How does a small protein grip a surface made largely of oily side chains, which offer few hydrogen bonds to hold a partner in register? This site on a SpoIIAA-like protein from Bauldia poses that problem, with aromatic and aliphatic residues interspersed with a few polar groups.

Target sequence: MITEIRNLPGRVLGFSLEGTVAAEDYREVLIPTTEAALKEGHKLRLLIVAGPDFKGYAPGAMWDDTAFGFRHFFDFERVAFVCDNEAYTAAVRTVGLLMPAMVRVFAVKDTDEATAWLAE

Starting minibinder, 65 residues: HLSKKERRRTIEAGKIWAAAIGGNLEEIIELVADYIENDDDLDDEEREELEESLEELEEVFEAQQ

Co-folded model of the target and the binder:
Amino acid sequence: MITEIRNLPGRVLGFSLEGTVAAEDYREVLIPTTEAALKEGHKLRLLIVAGPDFKGYAPGAMWDDTAFGFRHFFDFERVAFVCDNEAYTAAVRTVGLLMPAMVRVFAVKDTDEATAWLAE
Amino acid sequence: HLSKKERRRTIEAGKIWAAAIGGNLEEIIELVADYIENDDDLDDEEREELEESLEELEEVFEAQQ
């Protein structure tokens, strides 16, 4: 399940990953919200929170991820990934070296710091 | 106006990004290792950073198995 995080600074778009993330979460929440924000003509500052309730991804979720990734590869300027899982955070750090965006990883206790960094 | 090499890098980075969004750690490792091996346009600093980061990811992934 993907839930939009409300009450973020005006240029920050946030999502919480909860339980198992499936293809409909991308299609119904992530993609429409992201593309609506892009219509304002600004690159995005993205907050992704994968807290203790996050269990992983359903097999079908990957179909929409590839198209979304290619379509918006250059539309992000800052991405904060908030997660305590060592493997997912190591993966995001590695992928961040290949991104045109600035990518940072934060512990769950540091979510407010991540939000402040995105709002700079 | 991306060059041919920049377009190839963008395509491969996009595949790795998609695997990261999907949370497929093994696929990320495989795609990054292939990227390092087959992209002769990485400068030495870029290659070293990617290799070090990939080694950390591999270590953590194996520890979770």
């Amino acid at each position: 399940m993907i839930t939009e995080i409300r009450n973020l600074p005006g240029r920050v778009l946030g999502f919480s990953l909860e339980g198992t993330v499936a293809a409909e979460d991308y299609r119904e929440v992530l993609i429409p919200t992201t593309e609506a924000a892009l219509k304002e003509g600004h690159k995005l500052r993205l907050l992704i929170v994968a807290g203790p309730d996050f269990k992983g991804y359903a097999p079908g979720a990957m179909w929409d991820d590839t198209a979304f990734g290619f379509r918006h590869f250059f539309d992000f300027e800052r991405v904060a990934f908030v997660c305590d899982n060592e493997a997912y955070t190591a993966a995001v750090r590695t992928v961040g070296l290949l991104m045109p965006a600035m990518v940072r990883v934060f512990a769950v206790k540091d979510t407010d710091e991540a939000t402040a960094w995105l709002a700079e | 106006h991306l060059s041919k090499k920049e377009r190839r890098r963008t395509i491969e980075a996009g595949k790795i990004w998609a695997a990261a969004i999907g949370g497929n750690l093994e696929e990320i490792i495989e795609l990054v290792a292939d990227y390092i091996e087959n992209d002769d346009d990485l400068d030495d600093e870029e290659r070293e950073e990617l290799e070090e980061s990939l080694e950390e990811l591999e270590e953590v992934f194996e520890a979770q198995q």

The binder's first helix lies against target residues including Phe70, Phe73 and Val95, while its second and third cover the target's Glu86 to Leu98. Every structure and outcome here is computed, with the modelled interface assessed and nothing measured. Mutations always belong to the binder, and each variant is compared with the parent, the best design so far.

## Variant 1

What does A18Q/I28R/E49K, one mutation per helix, do?

Prediction: It ranks lower. In the parent, Ala18 meets target Thr66, Ile28 grazes target Ala91 and Val95, and Glu49 rests on target Leu97. Long polar replacements may fit poorly, but the variant cannot be placed reliably, so its contacts are unknown.

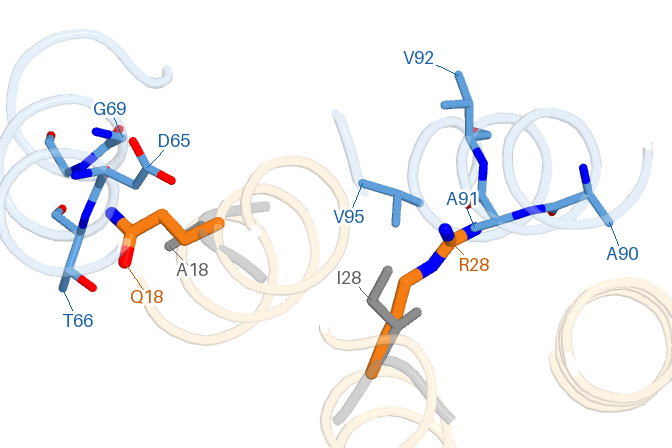
A18Q and I28R on the parent's pose near target Thr66 and Val95, with old side chains gray, new ones orange and target residues blue. Here and below, any dashes link polar atoms that lie close in one sampled model; the text follows the consensus of the predictions, so the two can differ.

## Variant 2

How does W17S/G22I/L25M fare?

Prediction: It is a far poorer predicted binder, with no dependable pose. The parent's Trp17 covers target Gly69, Val95 and Met99, a surface serine probably cannot fill. Enlarging Gly22 near target Met62, or replacing Leu25 against target Ala87, may also contribute.

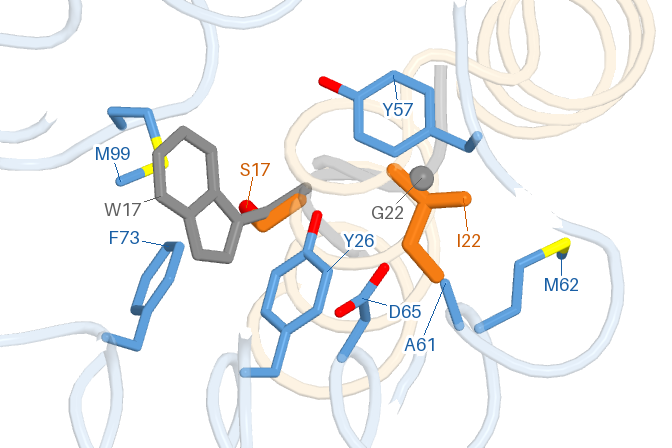
G22I and W17S on the parent's pose, with target Tyr57, Met62 and Met99.

## Variant 3

What happens when A18G/I21P/G22A alters the end of helix 1?

Prediction: The rank is about the same, although the binder shifts. Ile21 made backbone hydrogen bonds with target Tyr26 and Tyr57; Pro21 bonds with target Tyr88 and nestles against Phe54, Gly56 and Tyr57. Gly18 gives up target Thr66. One arrangement seems to substitute for another.

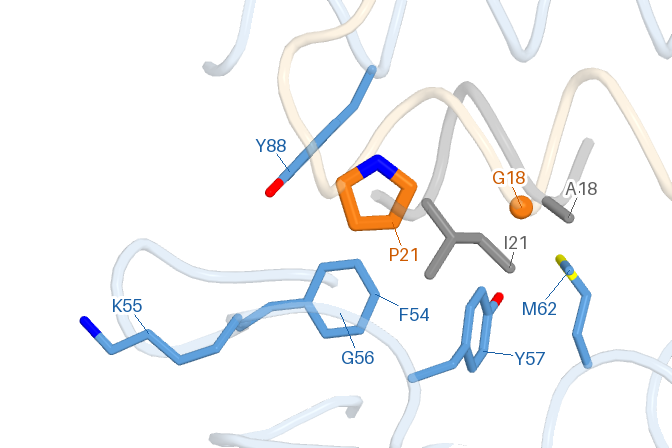
I21P and A18G, with the parent laid onto the new pose, near target Phe54, Tyr57 and Tyr88.

## Variant 4

I11F/Y35Q/Q64F adds two rings and removes one. What follows?

Prediction: It is predicted to impair binding. Phe11 keeps target Phe70 and Phe64 settles on target Ala87, but Gln35 scarcely reaches target Leu98, which tyrosine covered. The binder's Trp17 also loses target Met99. The lost packing may outweigh the gains.

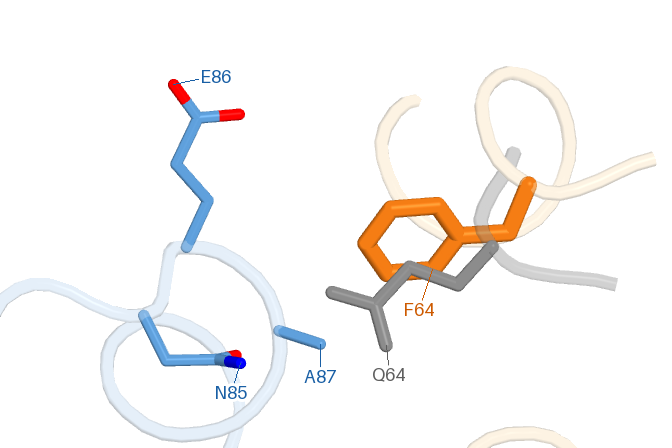
Q64F beside target Asn85, Glu86 and Ala87.

## Variant 5

Where does A13W/I21V/V60I rank?

Prediction: About level with the parent. Ala13 met only target Phe73, whereas Trp13 also spreads over Gly69, Phe70, Val95, Leu98 and Met99. However, the binder moves and Val21 lacks the old backbone hydrogen bonds, while Ile60 keeps valine's partners. Broader contact at one position need not improve the whole.

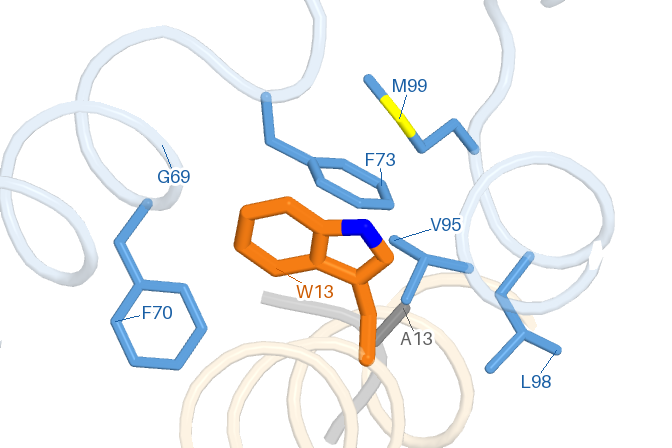
A13W among target Phe70, Phe73, Leu98 and Met99.

## Variant 6

What comes of K15L, which exchanges a charge for hydrocarbon?

Prediction: The design ranks lower. Lys15 brushed target Phe70; Leu15 leans on target Thr66 instead. The binder's Ala18 loses that threonine and its Ile21 loses target Asp65, suggesting that leucine gains its contact at its neighbours' expense.

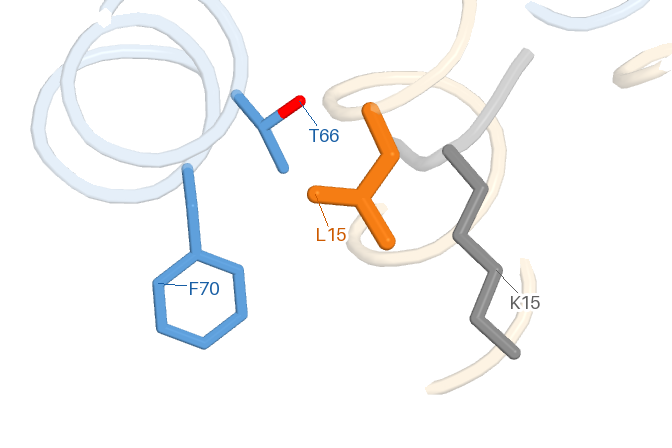
K15L with target Thr66 and Phe70.

## Variant 7

V60A trims a side chain in helix 3. Does it matter?

Prediction: It is predicted to improve binding, and this variant becomes the parent. Ala60 still touches target Glu86 and Ala87, while the binder's Gln64 gains a hydrogen bond to target Asn85. Farther away, binder Trp17 trades target Val95 for Phe76 and bonds to the backbone of target Gly69. The smaller residue may let the helices settle differently.

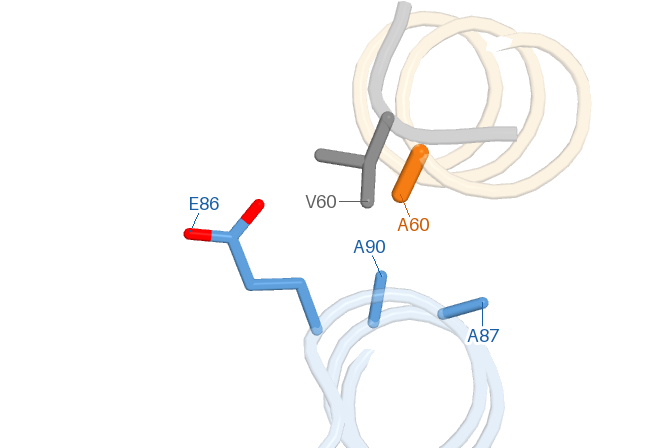
V60A beside target Glu86, Ala87 and Ala90.

## Variant 8

How do the branched side chains of W17L/G22V/A60I perform?

Prediction: The variant ranks far lower, and its placement is uncertain. Leucine cannot reproduce Trp17's hydrogen bond to target Gly69 or its aromatic contact with target Phe73 and Phe76. Added bulk at binder positions 22 and 60 could also interfere.

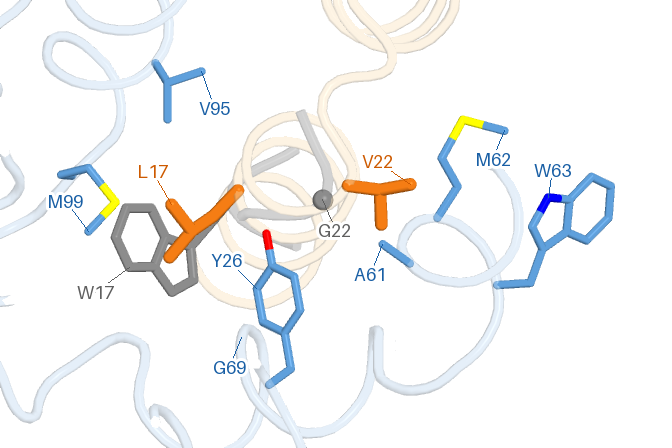
W17L and G22V on the parent's pose, near target Met62, Gly69 and Met99.

## Variant 9

What should we expect from E12Q/G14M/W17F, all in helix 1?

Prediction: This is a better predicted binder, and all three mutations carry forward. Met14 lies against target Phe70 and Phe73, which glycine hardly reached. Phe17 retains target Gly69, Phe73, Phe76 and Met99, so tryptophan's hydrogen bond appears dispensable. Position 12 has no lasting contact either way. Methionine's packing is a plausible cause, but is not tested alone.

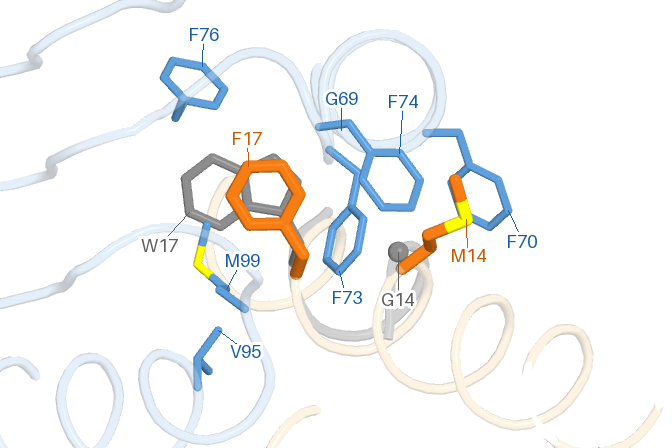
W17F and G14M with target Phe70, Phe73, Phe76 and Met99.

## Variant 10

Do the conservative mutations K15R/I28V/D39N change anything?

Prediction: The design ranks higher and becomes the parent. Arg15 rests on target Phe70, as lysine did, Val28 only skims target Val95, and position 39 stays off the target. The binder's Phe17 picks up Val95, but otherwise the contacts explain little of the gain.

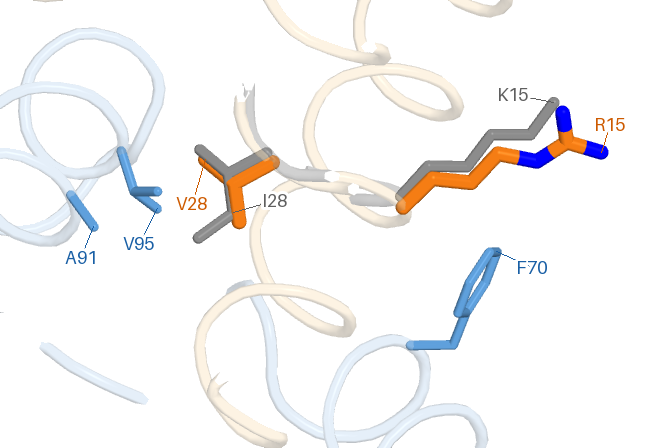
K15R and I28V with target Phe70, Ala91 and Val95.

## Variant 11

What is the net effect of M14V/I21T/E27R?

Prediction: The rank is essentially unchanged, and the parent stays. Arg27 forms a salt bridge with target Asp65, which glutamate could not, and Val14 adds target Phe74. Thr21 keeps the backbone bond to target Tyr26 but exchanges isoleucine's packing on Tyr26, Asp65 and Phe68 for Gly69. Gains and losses appear to cancel.

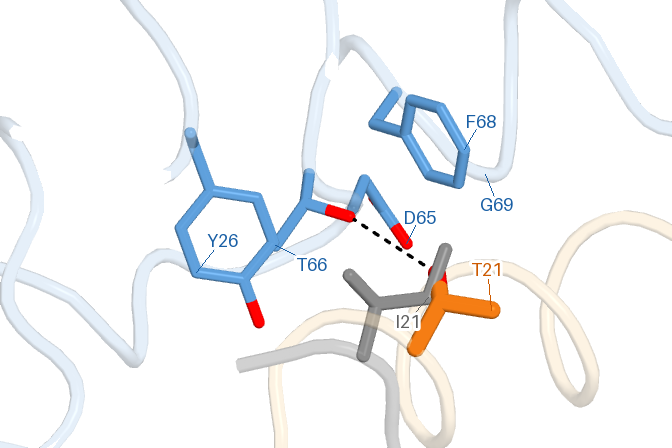
I21T near target Tyr26, Asp65, Phe68 and Gly69.

## Variant 12

How does helix 3 respond to E49D/E56R/F61R?

Prediction: The mutations are predicted to impair binding greatly. Glu56's salt bridge to target Arg93 disappears, and like charges may now repel. The shorter Asp49 almost loses target Leu97, while Arg61 drops phenylalanine's faint contact with target Ala87. Their shares of the loss cannot be separated.

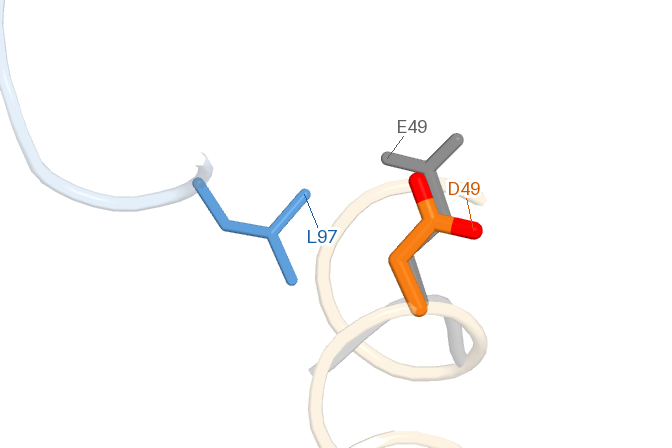
E49D beside target Leu97.

## Variant 13

What does K4P do near the start of helix 1?

Prediction: It ranks about the same and is not kept. Neither residue engages the target consistently. Proline often fits a helix's first turn, where the backbone NH it lacks is not needed, which may explain the tolerance.

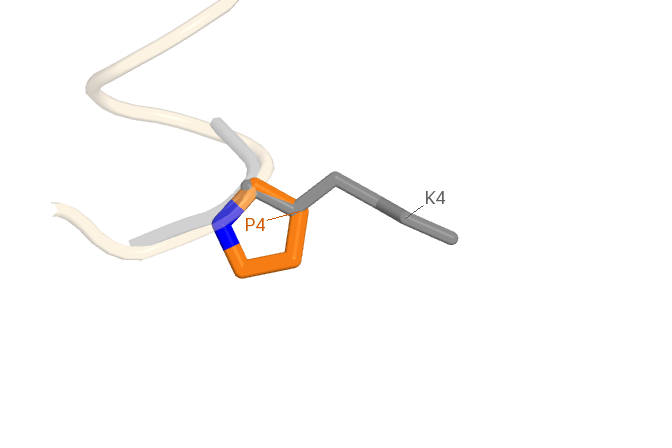
K4P, with no target residue close enough to draw.

## Variant 14

Where does A13F/M14Y/Y35K leave the design?

Prediction: It ranks far lower, without a trustworthy pose. The parent's Ala13 and Met14 already meet target Phe73, so two rings might crowd it, although variant 5 tolerated tryptophan at 13. Lys35 also removes the ring that covered target Leu98.

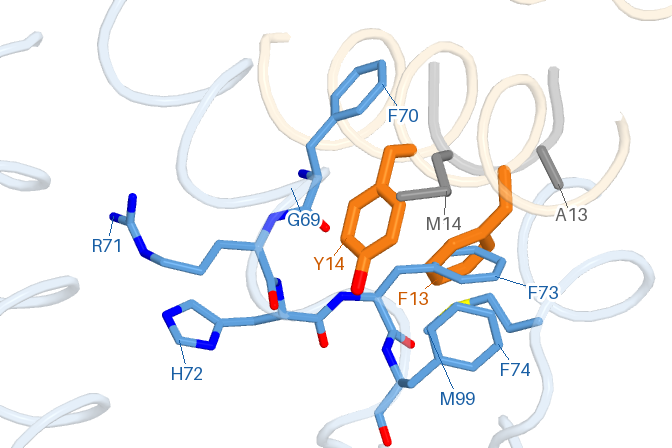
M14Y and A13F on the parent's pose, near target Phe70, Phe73 and Phe74.

## Variant 15

E56W replaces an acid with a large ring. How does it compare?

Prediction: It is a poorer predicted binder. Glu56 paired with target Arg93, whereas Trp56 makes only glancing contact with that arginine and target Ala90. This single mutation suggests that the charge pair is worth keeping.

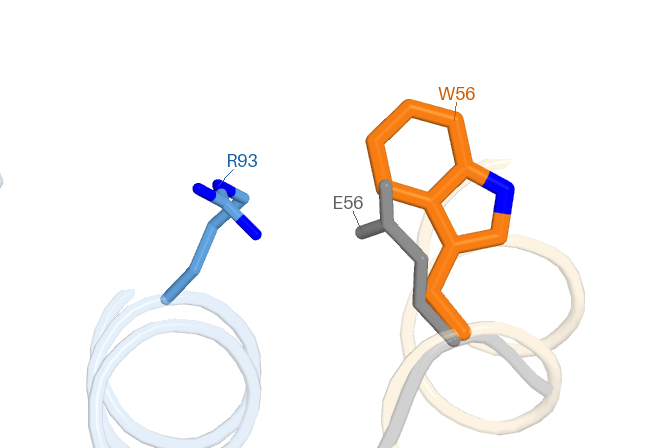
E56W beside target Arg93.

## Variant 16

What if A18Y/S53Y/A60F turns three small residues aromatic?

Prediction: The rank falls far lower, and no reliable complex emerges. In the parent, Ala18 meets target Thr66 and Phe70, Ser53 hydrogen-bonds to target Thr94, and Ala60 touches target Glu86 and Ala87. At least one of these spots probably lacks room for a ring.

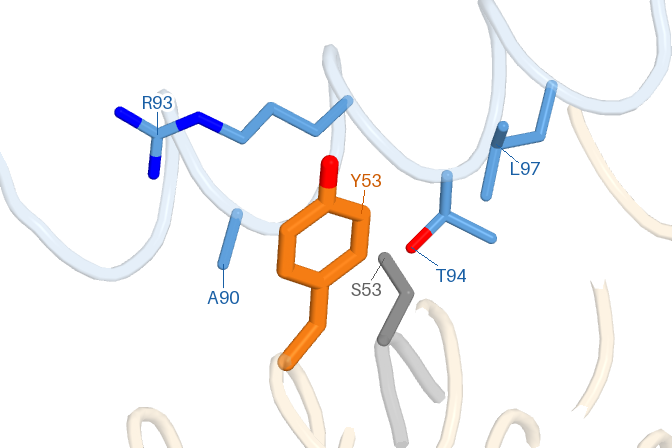
S53Y with target Ala90, Arg93, Thr94 and Leu97.

## Variant 17

And what about A18F alone?

Prediction: It is predicted to impair binding severely. Phe18 meets target Asp65 and Gly69 in place of Thr66 and Phe70. The binder's Phe17 loses target Gly69 and Phe73, and its Arg15 loses target Phe70. The ring seems to push helix 1 out of register, consistent with the lower ranks of variants carrying glutamine or tyrosine here.

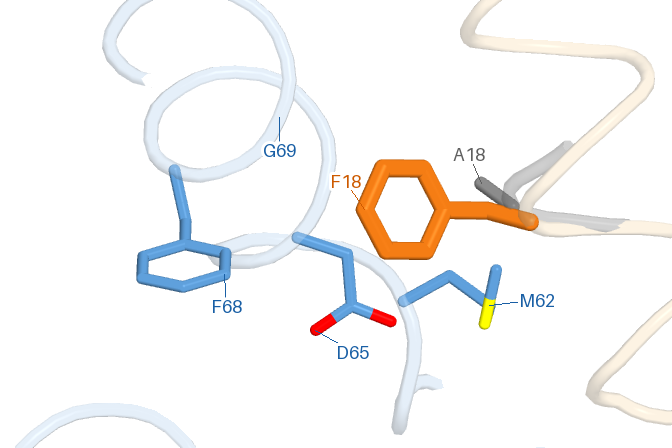
A18F, with the parent laid onto the new pose, near target Asp65, Phe68 and Gly69.

## Variant 18

What results from T10S/A20K/E49M?

Prediction: A far poorer predicted binder, whose position is unresolved. In the parent, Thr10, Ala20 and Glu49 touch target Phe74, Val95 and Leu97, respectively. Burying lysine's charge against valine is a plausible cost, though the other mutations may share responsibility.

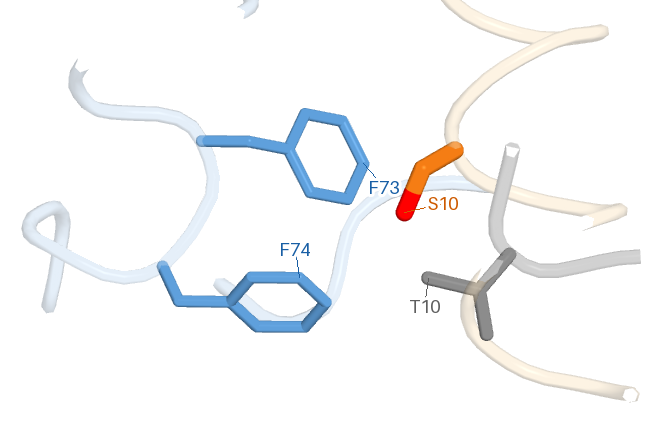
T10S beside target Phe73 and Phe74.

## What this target asks of a binder

The best design is variant 10, which combines V60A, E12Q/G14M/W17F and K15R/I28V/D39N. It ranks far higher than the start, and its interface is confidently predicted.

Final sequence: HLSKKERRRTIQAMRIFAAAIGGNLEEVIELVADYIENNDDLDDEEREELEESLEELEEAFEAQQ

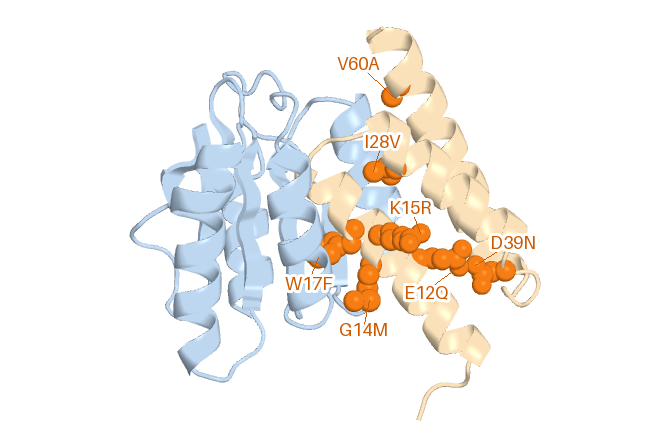
The final complex, with the target pale blue, the binder pale orange and side chains that differ from the start as orange spheres.

The predictions favor a largely hydrophobic face on helix 1: an aromatic ring at 17 against target Phe73, Phe76 and Met99, a nonpolar residue at 14 against target Phe70 and Phe73, and a backbone hydrogen bond from 21 to target Tyr26. The binder's Tyr35 and Leu50 cover target Leu98. Along helix 3, polar partners match up: Ser53 with target Thr94, Glu56 with target Arg93, and Gln64 with target Asn85.

The predictions also favor small residues where the helices approach closely, with alanine preferred to phenylalanine at binder position 18 and to valine at 60. Single mutations argue against leucine at 15 and tryptophan at 56. Less certainly, since the evidence comes from combined mutations, they disfavor branched residues at 22, lysine at 20, and losing the rings at 17 or 35.